The target is an AbiV family abortive infection protein from Hyphomicrobiales: MRLAFSLSAQFEVMDASLDLIEKAVLLQDIGRSDPEDHATYLAVSVLAFRATNDMRAAKKLLNCGYFVQAASLLRDIAEIGMLALYFAEFPERLPDWRRSEGTNRHNRYGRSKLRKAISEQGKFEYLDQYFDLFSEYGTHPSSASIMAHHDGQRFYVGPHFNETIYRRSIMDLASLVWHVTDACGSAYRSLFNTSLEDALAKELARFSKSWDGIAP

The starting design is a 66-residue minibinder: MKTMQEILQDALDDLASTMHDLQQAYKHGTEEEQETALDALREVHAAFLAVSYLHEKQVKKDEANA

Computed backbone of the complex, before any changes:
């Protein structure tokens, strides 16, 4: 009963975003036999599932009070959003990103390179500010006192749990998730035709409406 | 005799065709049929991604050995 009261809107953002991203990937028509279409589909799917896996894992870590451990996932989510903004403008470069590795990927697709290329500077700066914010999570104390209790409950948040840090972290995660999902939607629109968007009308409406619950 | 690269490409084409059929079942199905199609898509899509990754590795291997 005391869990996450007044955070239901944040969890709705996450649920709507995860549902939309998963269905966008799974319902993308890939019946074409063109190898470049398959390479693009692979690249989009890898990026999208990396995002959803990070979002699910970050939520679990934060719910268990592992704020420091969640920080790298939160930064990765923000970076995926920045990549999505880039591929919304330069969709033809996505397969090259997927095939690139190590230093070559950093030289072509590091944050400084993306910043120089992207015209959507406001959206990029928002995500970049979140990337920097999540470095601060490394200064949060360990929350071993919030570990799951074996009394039959999945998770029990007590008075000694730092509720202020937890609530702020979930609010930050929800805002990040919404903006990264929106960036992914922009990339999908640049890569794929509108028939997928028609098939996802309900999911898109739920996603768009979910912002109303968390907007200032 | 098919090369490994050709075998993997044929598998991708078969998986893509299966995914297309499941996507059509989703588009035209009842709510229950949509749930079943989506469950199946999760499995077939995972296989497609795995085979796509192996195909990419095979292409790189063959180019290095050419």

The site combines a loop, target residues Gln28 to Ser33, with neighboring helices. The target offers hydrophobic surface at Leu26, Leu27, Ile30, Tyr41, Leu42 and Phe49, and charges at Glu22, Asp29, Arg98 and Glu101. The binder meets it with two helices. All structures and binding outcomes here are computed, and none is measured.

## Variant 1: positions 20, 42 and 60

With phenylalanine in place of the binder's His20, tyrosine in place of Arg42 and glutamate in place of Lys60, predicted binding is weaker. Position 20, on helix 1, trades a hydrogen bond to target Asp29 for packing against target Arg32. Helix 2 loses its salt bridges to target Glu22 and Glu101, although Tyr42 hydrogen-bonds to the former. No single mutation can be blamed, and the starting design remains the current lead.

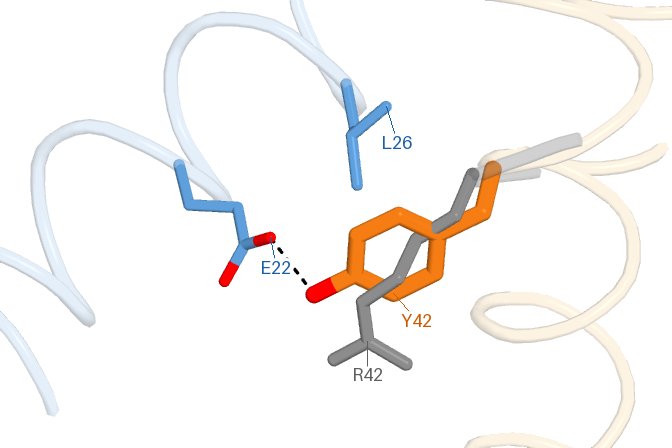
Tyrosine (orange) in place of Arg42 (gray), with target Glu22 and Leu26 (blue). In every panel, a dashed line is a polar contact in that particular model; a bond that most other predictions lack is treated as absent in the text.

## Variant 2: position 41

Phenylalanine in place of Leu41 brings a steep decline in predicted affinity. This helix 2 leucine only grazes target Leu26 and Leu27, yet the variant cannot be placed reliably on the target. There may be no room for a ring.

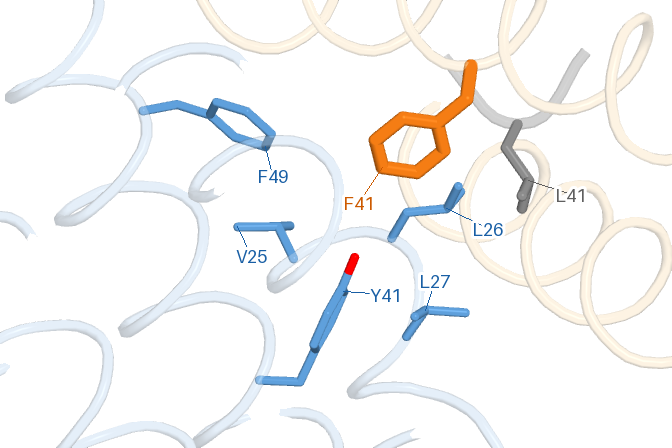
Phenylalanine in place of Leu41, with target Val25, Leu26, Leu27, Tyr41 and Phe49.

## Variant 3: position 49

When glycine is modeled in place of Leu49, the complex is about as stable as before. The leucine, on helix 2, rests against target Leu42, Ser45 and Phe49, while glycine hardly reaches the first. The contacts do not explain why this loss is tolerated. Leu49 stays.

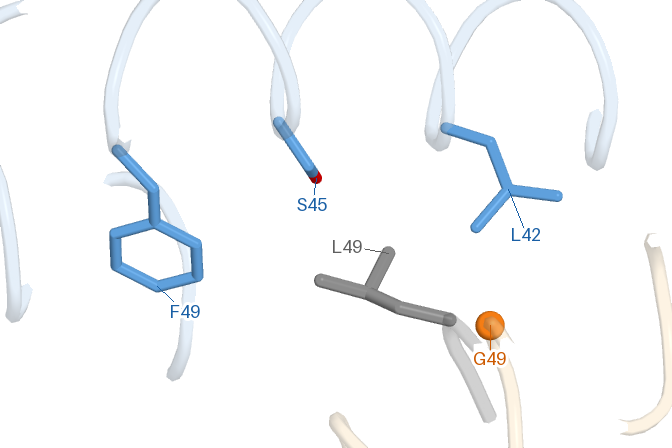
Glycine in place of Leu49, with target Leu42, Ser45 and Phe49.

## Variant 4: position 60

With alanine in place of Lys60, predicted engagement of the target is essentially unchanged. The salt bridge to target Glu101 disappears, suggesting that it contributes little, as is common for ion pairs exposed to water. The mutation is not kept.

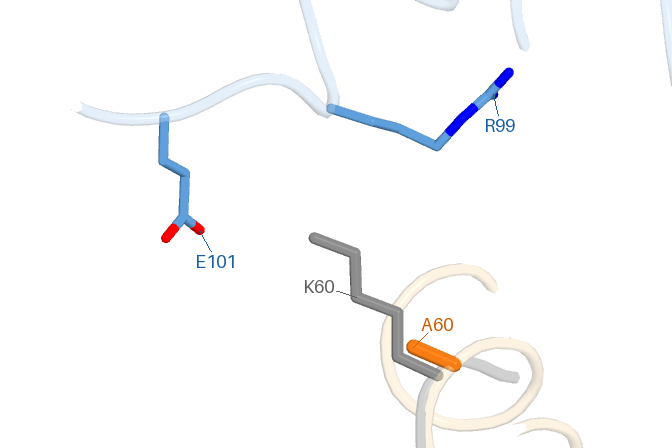
Alanine in place of Lys60, with target Arg99 and Glu101.

## Variant 5: position 45

The binder receives asparagine in place of His45, and predicted binding is enhanced. From helix 2, histidine contacts target Val25, Leu26, Tyr41 and Phe49 and hydrogen-bonds to target Tyr41 and Ser45. Asparagine keeps only the packing against target Leu26 and the bond to target Tyr41, which binder Leu49 now also contacts. A smaller polar group may let the helix settle more comfortably. This variant becomes the current lead.

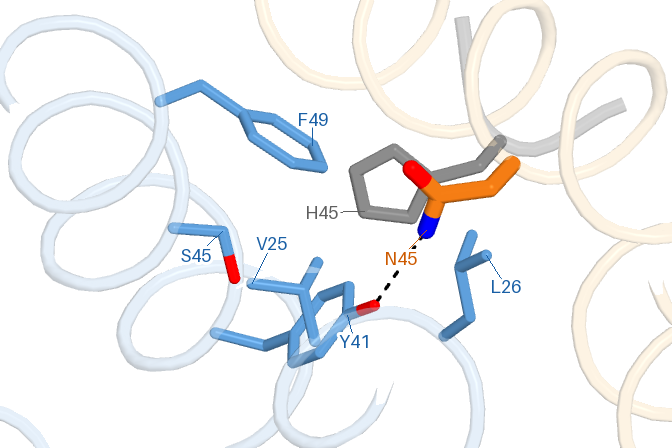
Asparagine in place of His45, with target Val25, Leu26, Tyr41, Ser45 and Phe49.

## Variant 6: position 60

With isoleucine in place of Lys60, predicted binding is about the same. As with alanine, the salt bridge to target Glu101 is lost at no evident cost. The current lead keeps its lysine.

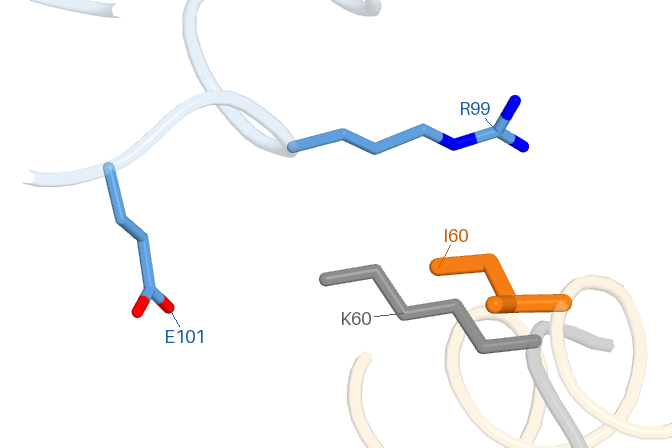
Isoleucine in place of Lys60, with target Arg99 and Glu101.

## Variant 7: position 38

Tryptophan in place of Leu38 gives no real departure from the current lead in computed affinity. This helix 2 leucine brushes target Lys23 and Leu26, whereas tryptophan lies against both, plus target Glu22 and Leu27. Binder Met19 meanwhile loses contact with target Tyr41, perhaps offsetting the gain. Leu38 stays.

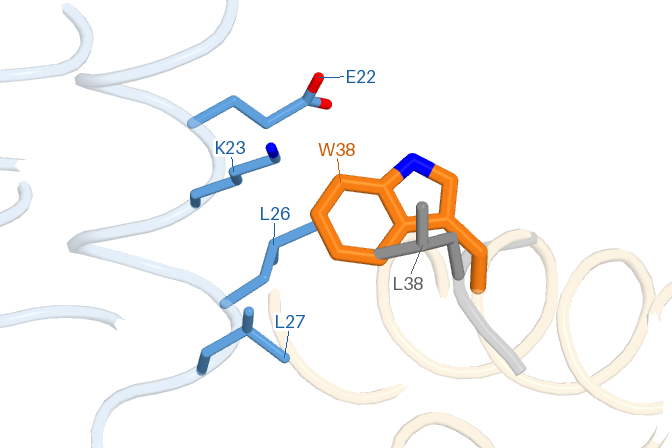
Tryptophan in place of Leu38, with target Glu22, Lys23, Leu26 and Leu27.

## Variant 8: position 41

When tyrosine is modeled in place of Leu41, the complex is severely destabilized. Leucine sits against target Leu26 in the current lead, while the variant has no dependable binding arrangement. Tyrosine and phenylalanine fare alike, which points to aromatic bulk as the likely problem.

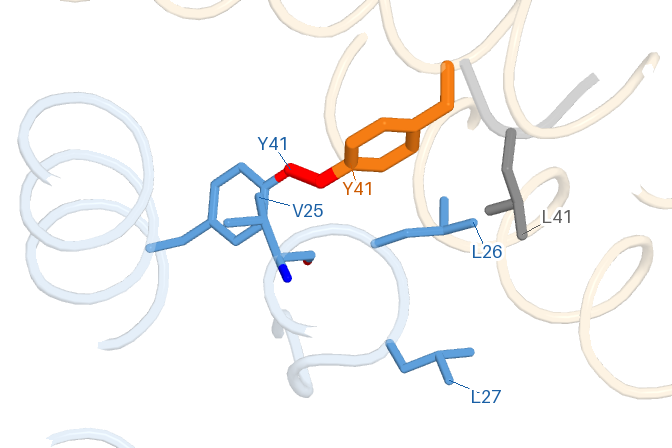
Tyrosine in place of Leu41, with target Val25, Leu26, Leu27 and Tyr41.

## Variant 9: position 23

With serine in place of Gln23, predicted engagement wanes. Glutamine reaches from helix 1 to hydrogen-bond with the backbone of target Leu26 and Gln28, and lies against target Leu27. Serine retains only a faint contact with that last residue and is probably too short to make the bonds.

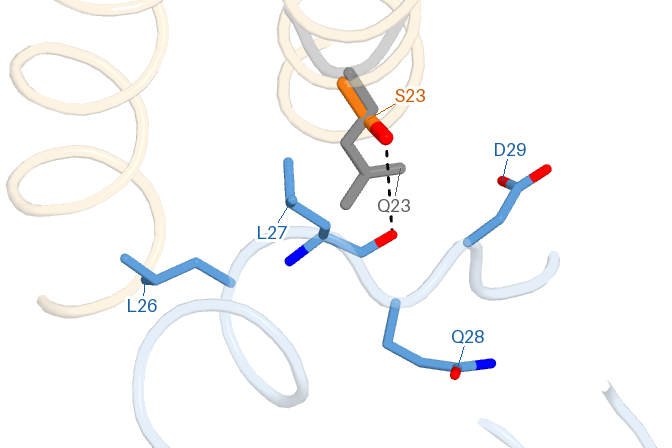
Serine in place of Gln23, with target Leu26, Leu27, Gln28 and Asp29.

## Variant 10: positions 20, 49 and 52

The binder takes arginine in place of His20, tryptophan in place of Leu49 and glutamine in place of Ser52, and predicted binding is impaired. Position 20 shifts its hydrogen bond from target Asp29 to the backbone of target Gly31. Position 49 loses target Tyr41, while position 52 still contacts target Leu42. Either lost contact could matter, but the effects cannot be separated.

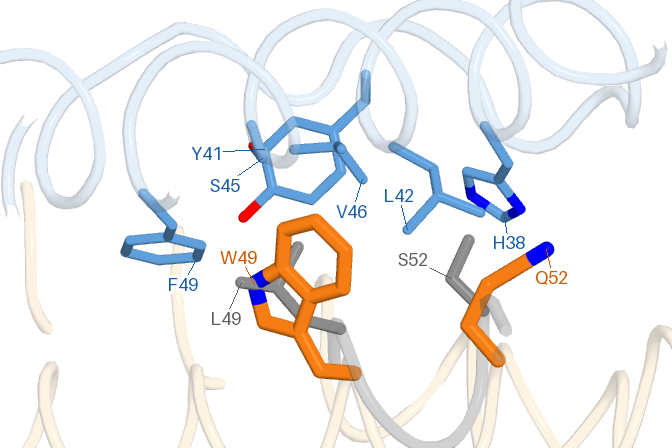
Tryptophan in place of Leu49 and glutamine in place of Ser52, with target residues including Tyr41, Leu42, Ser45 and Phe49.

## Variant 11: positions 26, 42 and 49

With leucine in place of Tyr26, lysine in place of Arg42 and alanine in place of Leu49, predicted binding is far weaker. In the current lead, Tyr26 on helix 1 contacts target Leu27, Arg42 pairs with target Glu22, and Leu49 covers the patch around target Leu42. The variant yields no trustworthy structure of the complex. Disturbing three contact points together may be more than the interface can absorb.

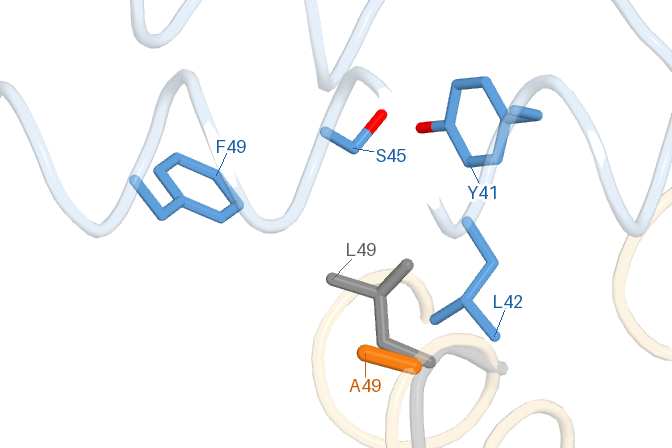
Alanine in place of Leu49, overlaid on the earlier design's pose, with target Tyr41, Leu42, Ser45 and Phe49.

## Variant 12: position 13

Asparagine in place of Asp13 improves computed affinity over the current lead. Aspartate, on helix 1, scarcely meets target His38, while asparagine rests against target Ser33. Binder Ala16 and His20 also gain contacts with target Arg32, including a hydrogen bond from the histidine. Removing the charge may help this helix lie along the target loop. The variant becomes the current lead.

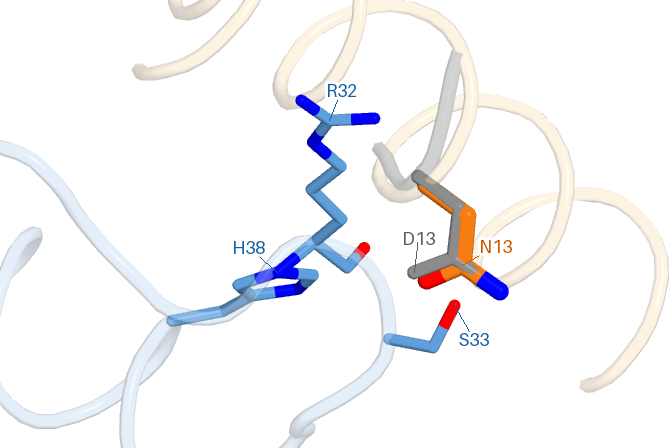
Asparagine in place of Asp13, with target Arg32, Ser33 and His38.

## Variant 13: positions 24, 52 and 53

When glutamate is modeled in place of Gln24, glycine in place of Ser52 and isoleucine in place of Tyr53, the complex is stabilized. Position 24, on helix 1, has no persistent target contact before or after. On helix 2, position 52 loosens its contact with target Leu42, while position 53 still skims that residue and now also target Arg98. These contacts do not explain the gain. All three mutations pass into the current lead.

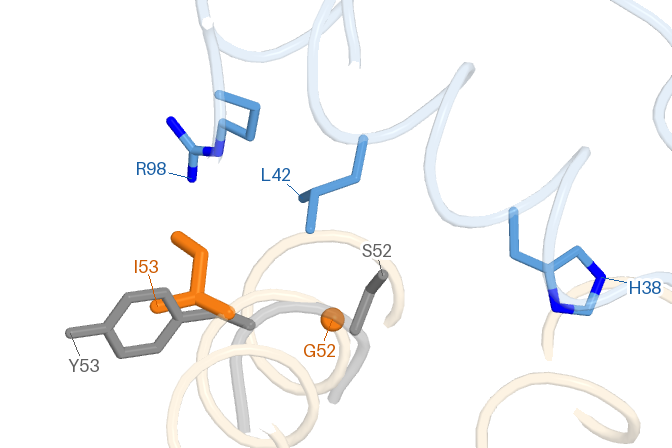
Glycine in place of Ser52 and isoleucine in place of Tyr53, with target His38, Leu42 and Arg98.

## Variant 14: position 48

With threonine in place of Phe48, predicted engagement weakens. The ring, on helix 2, spans target Ile30, His38 and Tyr41, and threonine reaches only the tyrosine. Binder His20 also loses its bond to target Arg32, and binder Leu49 its contact with target Tyr41. The large side chain probably steadies the surrounding interface.

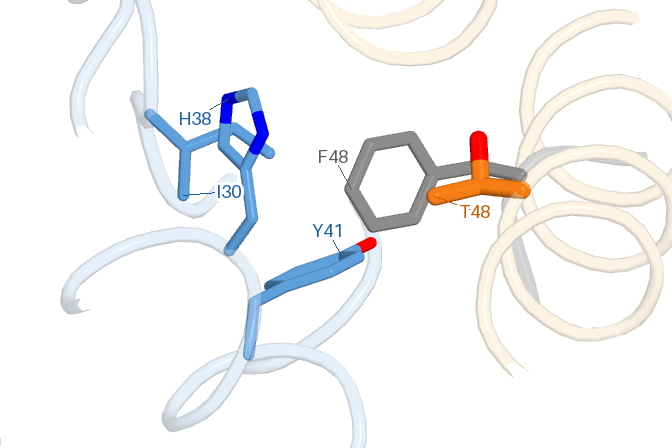
Threonine in place of Phe48, with target Ile30, His38 and Tyr41.

## Variant 15: position 12

The binder receives aspartate in place of Leu12, and predicted binding is impaired. The helix 1 leucine lightly touches target His38. Aspartate hydrogen-bonds to that histidine, but binder Gln9 loses its own bond to it. Binder Asn13 and Ala16 lose contact with target Ser33 and Ile30, respectively, and binder Glu24 approaches the like-charged target Asp29. The new bond seems to come with a less favorable helix position.

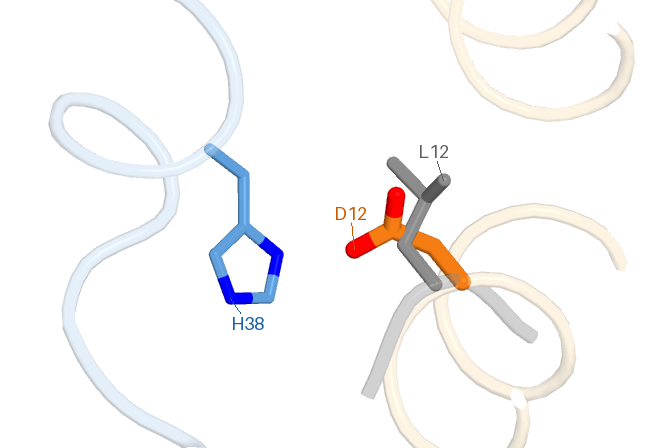
Aspartate in place of Leu12, with target His38.

## What the predictions favor

Variant 13 is the best design overall, with far stronger predicted binding than the start. It carries Asn13, Glu24, Asn45, Gly52 and Ile53: MKTMQEILQDALNDLASTMHDLQEAYKHGTEEEQETALDALREVNAAFLAVGILHEKQVKKDEANA

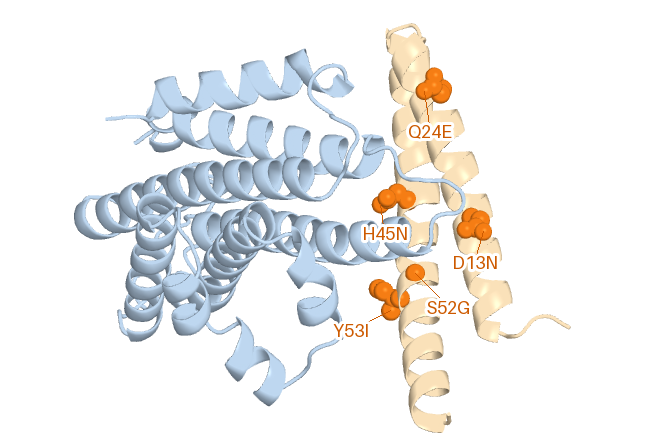
The final complex, with the target pale blue, the binder pale orange and side chains that differ from the start as orange spheres.

On binder helix 1, the predictions favor neutral asparagine at 13 and a glutamine at 23 long enough to reach the target backbone. His20 bonds to target Asp29 and Arg32, though its contribution is never isolated. On helix 2, they favor leucine at 41, a compact amide at 45 bonding to target Tyr41, and an aromatic ring at 48. Glu24, Gly52 and Ile53 are supported only as a group.

Binder positions 38, 49 and 60 tolerate the single mutations tried. The predictions disfavor aromatic rings at 41, shortened side chains at 23 or 48, aspartate at 12, and the tested combinations that replace His20 or Arg42.